User: A phenylalanine on one of this target's helices lies near two arginines, making a greasy spot with charged neighbours. The target is a Dabb family protein from Propionibacteriaceae, and the binder is a 68-residue minibinder.

Target: MIKHIVAWTFSDGIESEGATVTKSDAGRRVIELLSACADLPGVTAFKLTRPQEGLEASFDLLLESEFTDVDALRAYASHPLHQRAGAFIATVKTGRWAFDYEL

Starting binder: SEQEELEREERILKVELGGLRKQLAEAQREGASEQTIRDIRAHIRKVEAMLRAAQRGDLAAVRAIARQ

Co-folded model of the target and the binder:
């Protein structure tokens, strides 16, 4: 079992073509795009969490995921659904941190 | 409301499209593979179709295209 933990920060007030997106809107869209990956083969846990009122949070979004093995994690990372999410994340993120470990 | 959702979709889709256009330009400048260029262009066409649907007030179409 492989745990895959990722944290992101997002830009606030992202502008393009006369439109502005808040970091709250960015986080919501990232959750929508990444959640499409929750049912991929070998995904055994997939939880996306935003900062909660009254609790300390140094990041704007946290992914806690679990995979059957390293091959499942690699297949997830290269899957077209994940790549679509990655394109949007690349547009809106200001930081990314990842930590993988074996259970 | 549906109108509020359409307005939010339009804002997000415009930002998404702008990001994809920058990614395409960078990929072309850096000599990315033909497959990479095709994939980015296909993604742009999908987001453009979603944006046009949002601008005409058709939330069902936005959601249907997103699933393709």
């Amino acid at each position: 079992m492989i745990k895959h933990i990722v944290a992101w920060t997002f830009s606030d007030g992202i502008e393009s073509e006369g439109a502005t997106v808040t970091k709250s809107d960015a986080g919501r869209r990232v959750i929508e795009l990444l959640s499409a990956c929750a049912d991929l083969p070998g995904v055994t846990a997939f939880k996306l969490t935003r900062p909660q009122e009254g609790l300390e949070a140094s990041f704007d979004l946290l992914l806690e995921s679990e995979f059957t093995d390293v091959d499942a994690l690699r297949a997830y990372a290269s899957h077209p659904l994940h790549q679509r999410a990655g394109a949007f994340i690349a547009t809106v993120k200001t930081g990314r941190w990842a930590f993988d470990y074996e259970l | 409301s549906e109108q509020e959702e359409l307005e939010r979709e339009e804002r997000i889709l415009k930002v998404e499209l702008g990001g994809l256009r920058k990614q395409l330009a960078e990929a072309q400048r850096e000599g990315a593979s033909e497959q990479t260029i095709r994939d980015i262009r296909a993604h742009i066409r999908k987001v453009e179709a979603m944006l046009r649907a949002a601008q005409r007030g058709d939330l069902a179409a936005v959601r249907a295209i997103a699933r393709q």

How do they meet?

Advisor: The binder's first helix crosses that phenylalanine, target F88, with I12 and E16, while its second helix approaches target R84. All structures and effects here are a model's predictions, plausible but never measured.

User: Each variant changes the binder and is compared with the running best. What does H43M do?

Advisor: Predicted affinity falls, so the start remains the running best. On the second helix, methionine packs against target R84 as histidine does, but finds no new partner. Contacts elsewhere shift both ways, leaving the cause unclear.

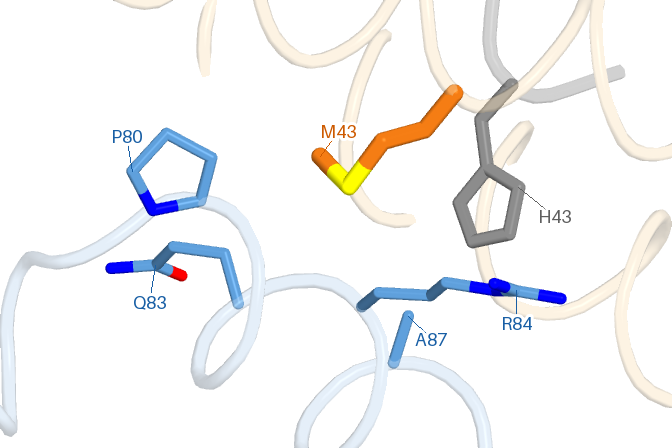
H43M near target P80, Q83, R84 and A87, with the old side chain gray, the new one orange and target residues blue. Only one of the repeated predictions is pictured each time, with dashes for its possible hydrogen bonds; the text follows the consensus of the predictions, so the two can differ.

User: And R11I, I12V, L13R and L17H, all on the first helix?

Advisor: Predicted affinity falls sharply, and no reliable binding arrangement emerges. Isoleucine cannot keep R11's salt bridge to target D25, and valine shortens a side chain resting on target D25, R29 and F88. Either could matter, but the four substitutions cannot be separated.

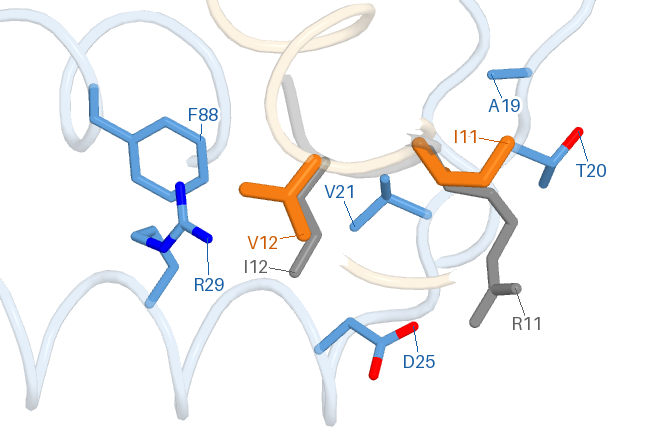
I12V and R11I, overlaid on the running best's pose, near target D25, R29 and F88.

User: What about E16Y?

Advisor: Predicted affinity holds steady, and glutamate stays. Tyrosine gives up the salt bridge to target R29 but keeps touching F88 and reaches L33. Added hydrophobic contact may offset the lost charge pair.

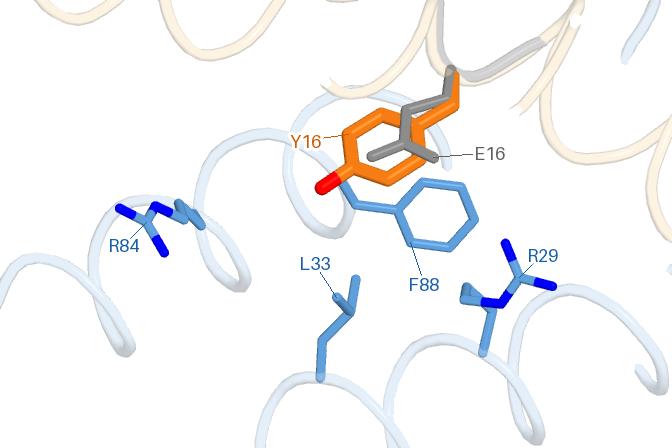
E16Y among target R29, L33, R84 and F88.

User: How do E9D, R11K, E16I and R21M fare?

Advisor: They bring a large fall in predicted affinity, with no dependable pose. The original residues all form salt bridges: binder E9 and E16 with target R29, R11 with target D25, and R21 with target E17. Shortening two and neutralizing two may disturb too much at once.

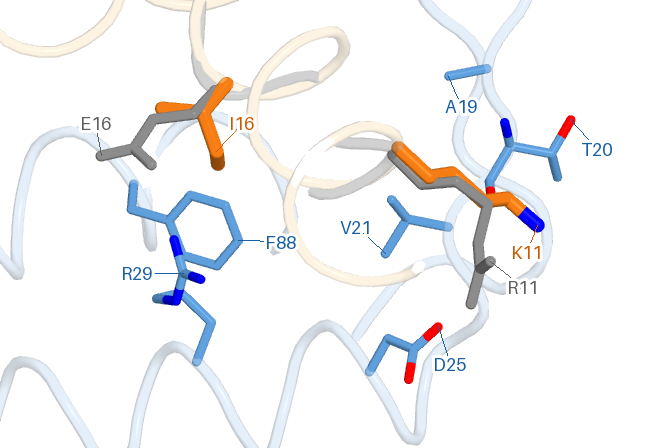
E16I and R11K, overlaid on the running best's pose, near target D25, R29 and F88.

User: What happens with H43F?

Advisor: Predicted affinity rises, making this the running best. Phenylalanine keeps histidine's contact with target R84 and adds P80 and L81. A broad, nonpolar ring probably suits the patch formed by proline, leucine and the arginine's carbon chain. Binder V15 also gains contact with target F88 and T91, though that happens with H43M too.

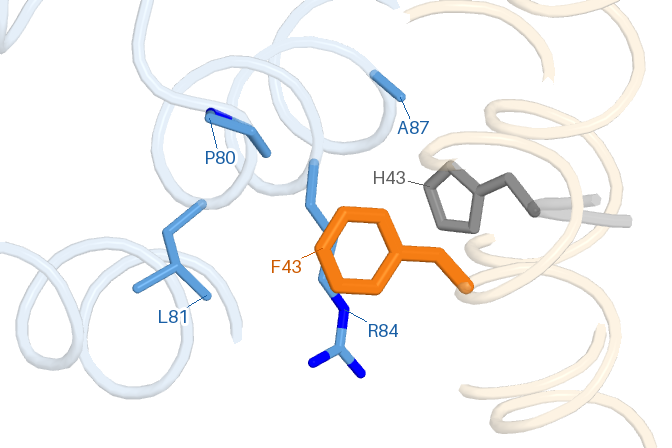
H43F beside target P80, L81, R84 and A87.

User: And V15I, on the first helix?

Advisor: There is no real change in predicted affinity, so valine stays. Isoleucine keeps the contacts with target S16, V21, F88 and T91 and adds I14, apparently to little benefit.

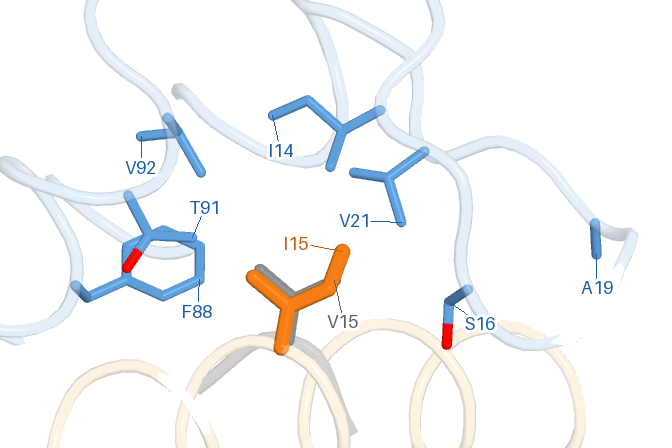
V15I among target I14, S16, V21, F88 and T91.

User: What about G18Q, L20M, R21I and F43Y?

Advisor: This variant is dropped, as predicted affinity falls. Binder Y43 hydrogen-bonds to target R29 but leaves P80 and L81, while M20 only grazes target R84 and A87, where leucine sits snugly. A new hydrogen bond from binder Q18 to target S16 seems insufficient to repay the lost packing.

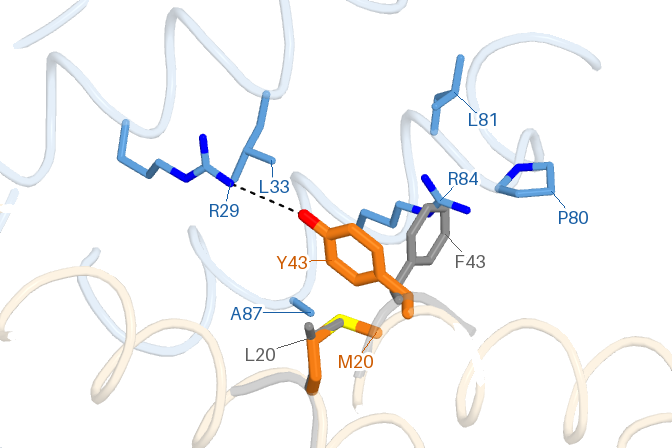
F43Y and L20M near target R29, P80, L81, R84 and A87.

User: Suppose V15F, G19A, Q23M and F43N come together?

Advisor: Predicted affinity is about level, and none is kept. Binder F15 reaches target I14 and V92, A19 settles against target A87 and T91, and M23 retains packing on Q83 and A87. Binder N43 trades ring packing for hydrogen bonds to target Q83 and the P80 backbone. Gains and losses may cancel.

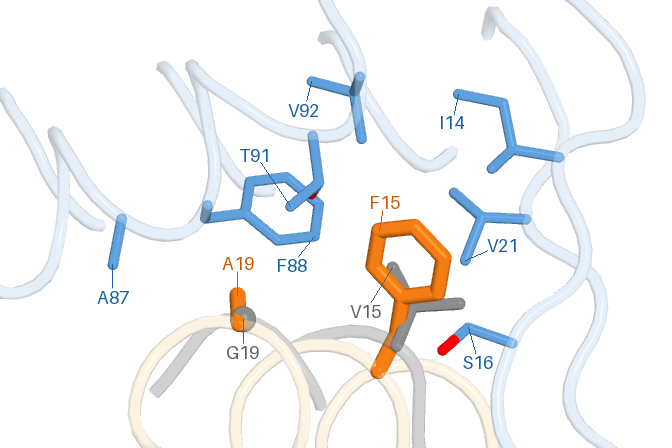
V15F and G19A near target I14, V21, A87, F88, T91 and V92.

User: And G19A, K22R, Q23L and T36M?

Advisor: Together they raise predicted affinity, and all four enter the running best. On the binder's first helix, alanine meets target A87, which glycine scarcely reaches, and should also favor helix formation. Arginine, replacing a lysine with no lasting contact, forms a salt bridge to target E17 and a hydrogen bond to T91. Leucine loses glutamine's hydrogen bond but still covers target Q83 and A87. From the second helix, methionine extends onto target P80 and Q83. No single substitution can claim the gain.

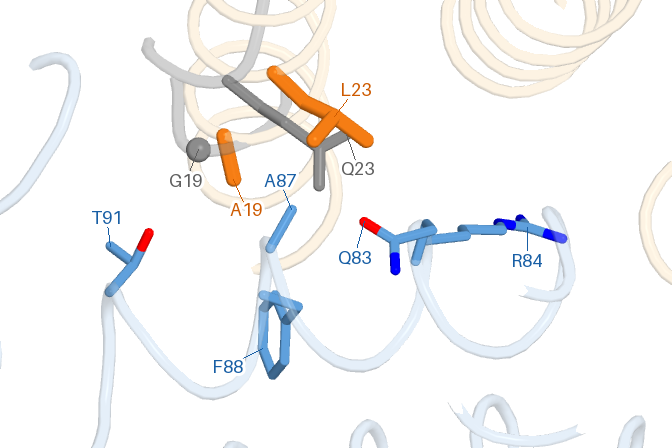
Q23L and G19A beside target Q83, A87 and T91.

User: What does R8F do, early in the first helix?

Advisor: It leaves predicted affinity essentially unchanged and is not adopted. Phenylalanine packs on target D25 and R28 and removes a positive charge from beside R28. That looks helpful, so the contacts do not explain the flat result.

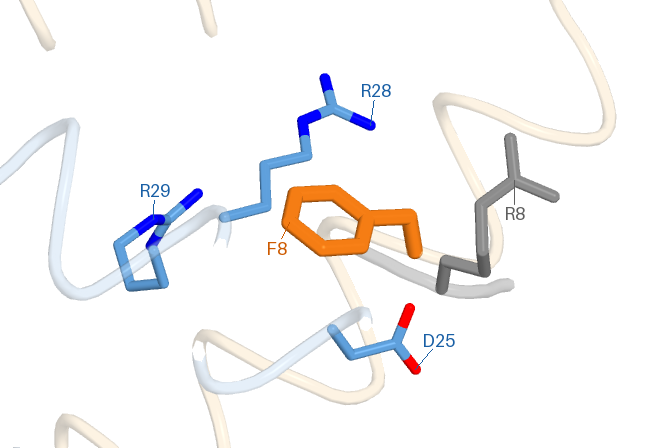
R8F beside target D25, R28 and R29.

User: How about R11K, E16D, M36I and D39Q?

Advisor: Predicted affinity falls steeply. Binder K11 loses arginine's hydrogen bond to the target T20 backbone. The shorter D16 keeps salt bridges with target R29 and R84 but misses L33, and branched I36 loses target P80 and Q83. Binder Q39 still touches P80. Side-chain reach may matter even when charge or greasiness is preserved.

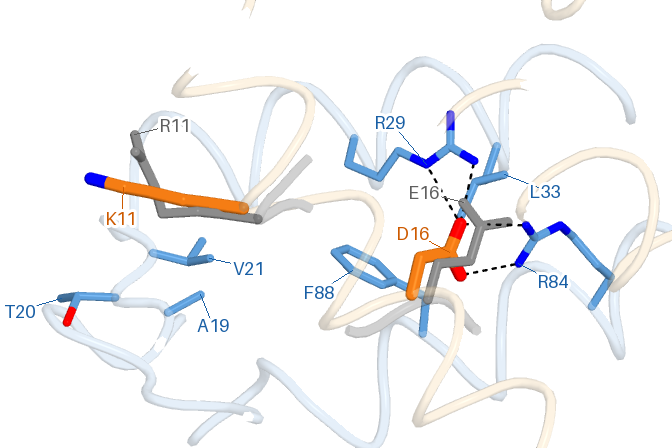
E16D and R11K near target T20, R29, L33, R84 and F88.

User: And R8K, G18R, D39I and F43G?

Advisor: The modelled fall in affinity is large. Glycine removes the ring covering target P80, L81 and R84 and may loosen the second helix, making it the likeliest cause among the four. Binder K8 and I39 keep their packing partners, and R18 only brushes the target, but binder R22 loses its links to target E17 and T91.

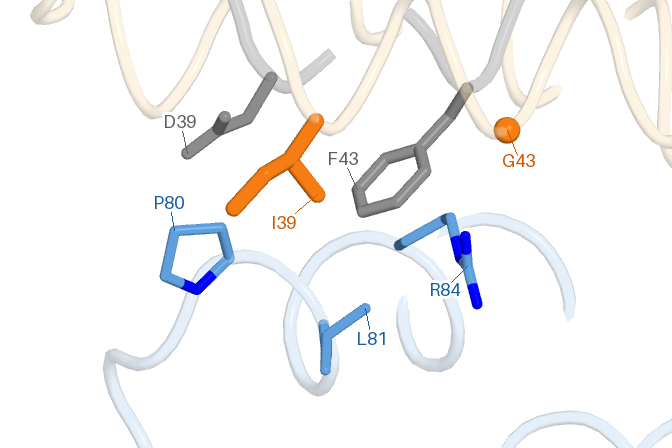
F43G and D39I beside target P80, L81 and R84.

User: What about D39N alone?

Advisor: Predicted affinity falls, and aspartate stays. Both side chains touch target P80, but binder M36 loses its own contact with that proline. The charge may help position the second helix, though the contacts do not establish this.

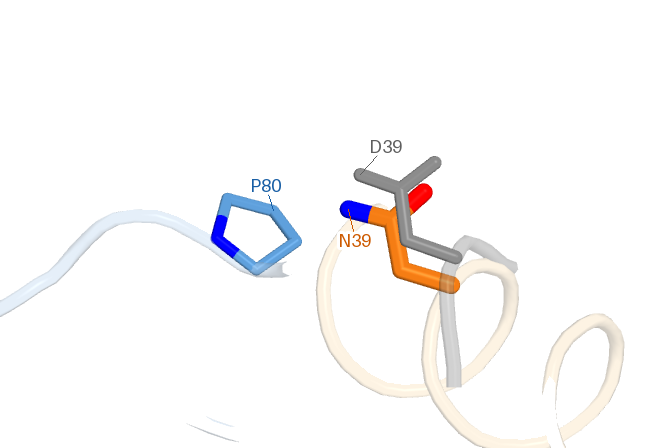
D39N next to target P80.

User: What comes of E16Q, G18N, A19N and F43I?

Advisor: A large fall in predicted affinity, without a trustworthy pose. The variant neutralizes the glutamate bridging target R29 and R84, puts a larger polar group by target A87, and removes the ring from target P80 and L81. Any of these could contribute.

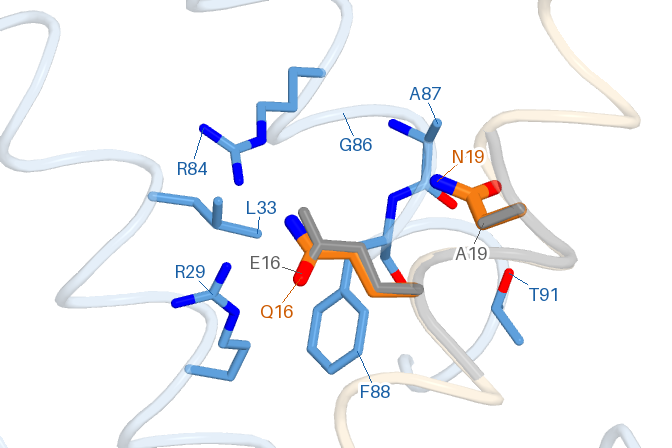
E16Q and A19N, overlaid on the running best's pose, near target R29, R84, A87 and F88.

User: And R11Y, I12R, R22H and M36T?

Advisor: Predicted affinity falls far, and the model cannot place the binder with confidence. Binder I12 normally nestles against target V21, D25, R29 and F88, so arginine there would bring positive charge into a greasy spot beside R29. That is a plausible cause, but the other substitutions also replace residues that contact the target.

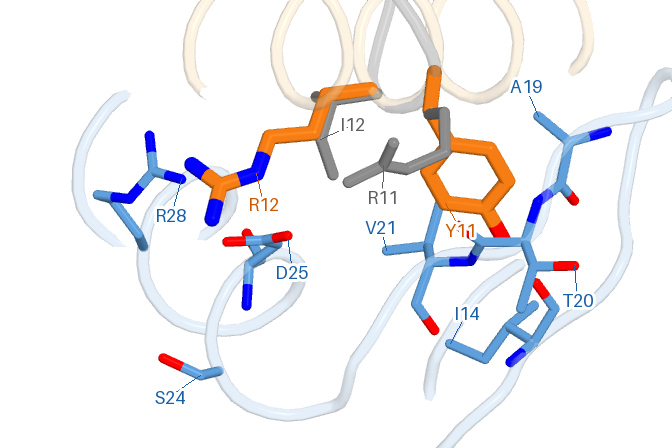
I12R and R11Y, overlaid on the running best's pose, near target T20, V21, D25 and R28.

User: What about R11L, K14Y, G18Y and F43D?

Advisor: Here predicted affinity falls. Binder L11 finds target S16, Y14 moves from target A19 to E17, and Y18 reaches target T91. However, binder D43 keeps only target R84, and V15 loses target S16 and V21. The new contacts apparently fail to replace the old.

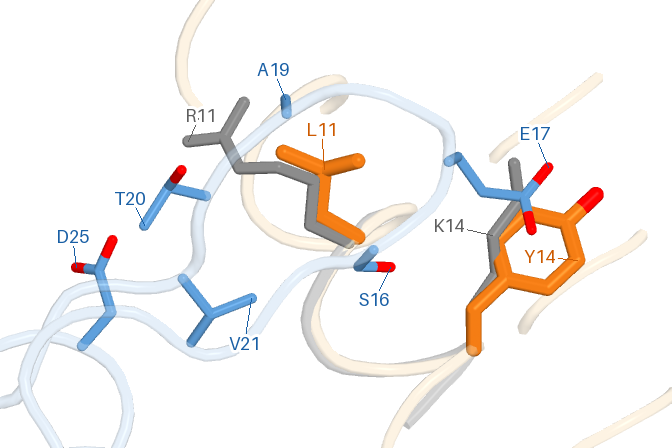
R11L and K14Y near target S16, E17, A19 and V21.

User: And K14R?

Advisor: Predicted affinity barely moves, so lysine stays. Both side chains rest on target A19, and arginine's head group finds no additional partner.

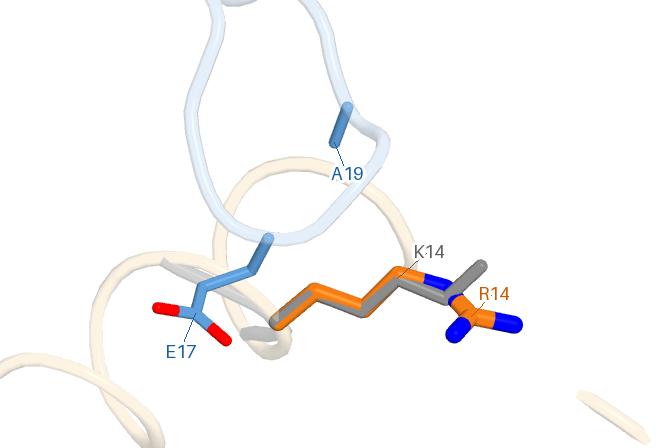
K14R near target E17 and A19.

User: Which design is best overall, and what does this target want?

Advisor: The best carries H43F, G19A, K22R, Q23L and T36M. Its predicted affinity is far above the start's, and its interface is modelled with confidence.

Final binder: SEQEELEREERILKVELGALRRLLAEAQREGASEQMIRDIRAFIRKVEAMLRAAQRGDLAAVRAIARQ

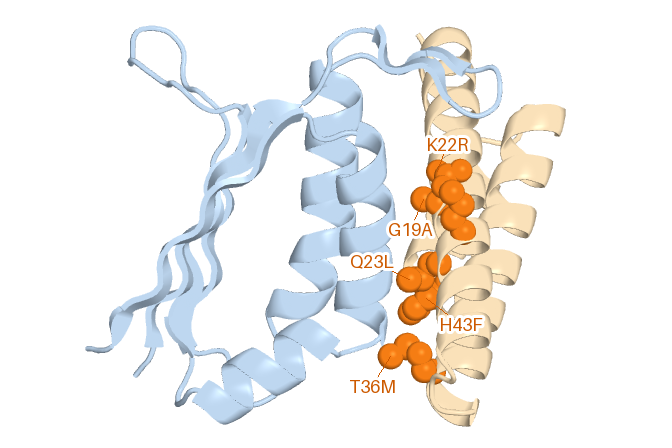
The final complex, with the target pale blue, the binder pale orange and side chains that differ from the start as orange spheres.

The predictions favor two areas of nonpolar packing. Binder I12 and V15 cover target V21 and F88, with a small A19 against target A87. Binder L20, L23, M36 and F43 cover the target helix from P80 to A87. Phenylalanine at 43 has the clearest support, since it raises predicted affinity alone, whereas methionine lowers it.

Around that packing, they favor binder E16 between target R29 and R84, R11 by the target T20 backbone, R22 toward target E17 and T91, and aspartate over asparagine at 39. Binder positions 8, 14 and 15 tolerate the single substitutions tried, and 16 accepts tyrosine in the starting design.

The predictions argue against glycine at binder 43, arginine at 12, and shorter side chains at 11, 16 and 36, although those warnings come from combined substitutions and are less certain.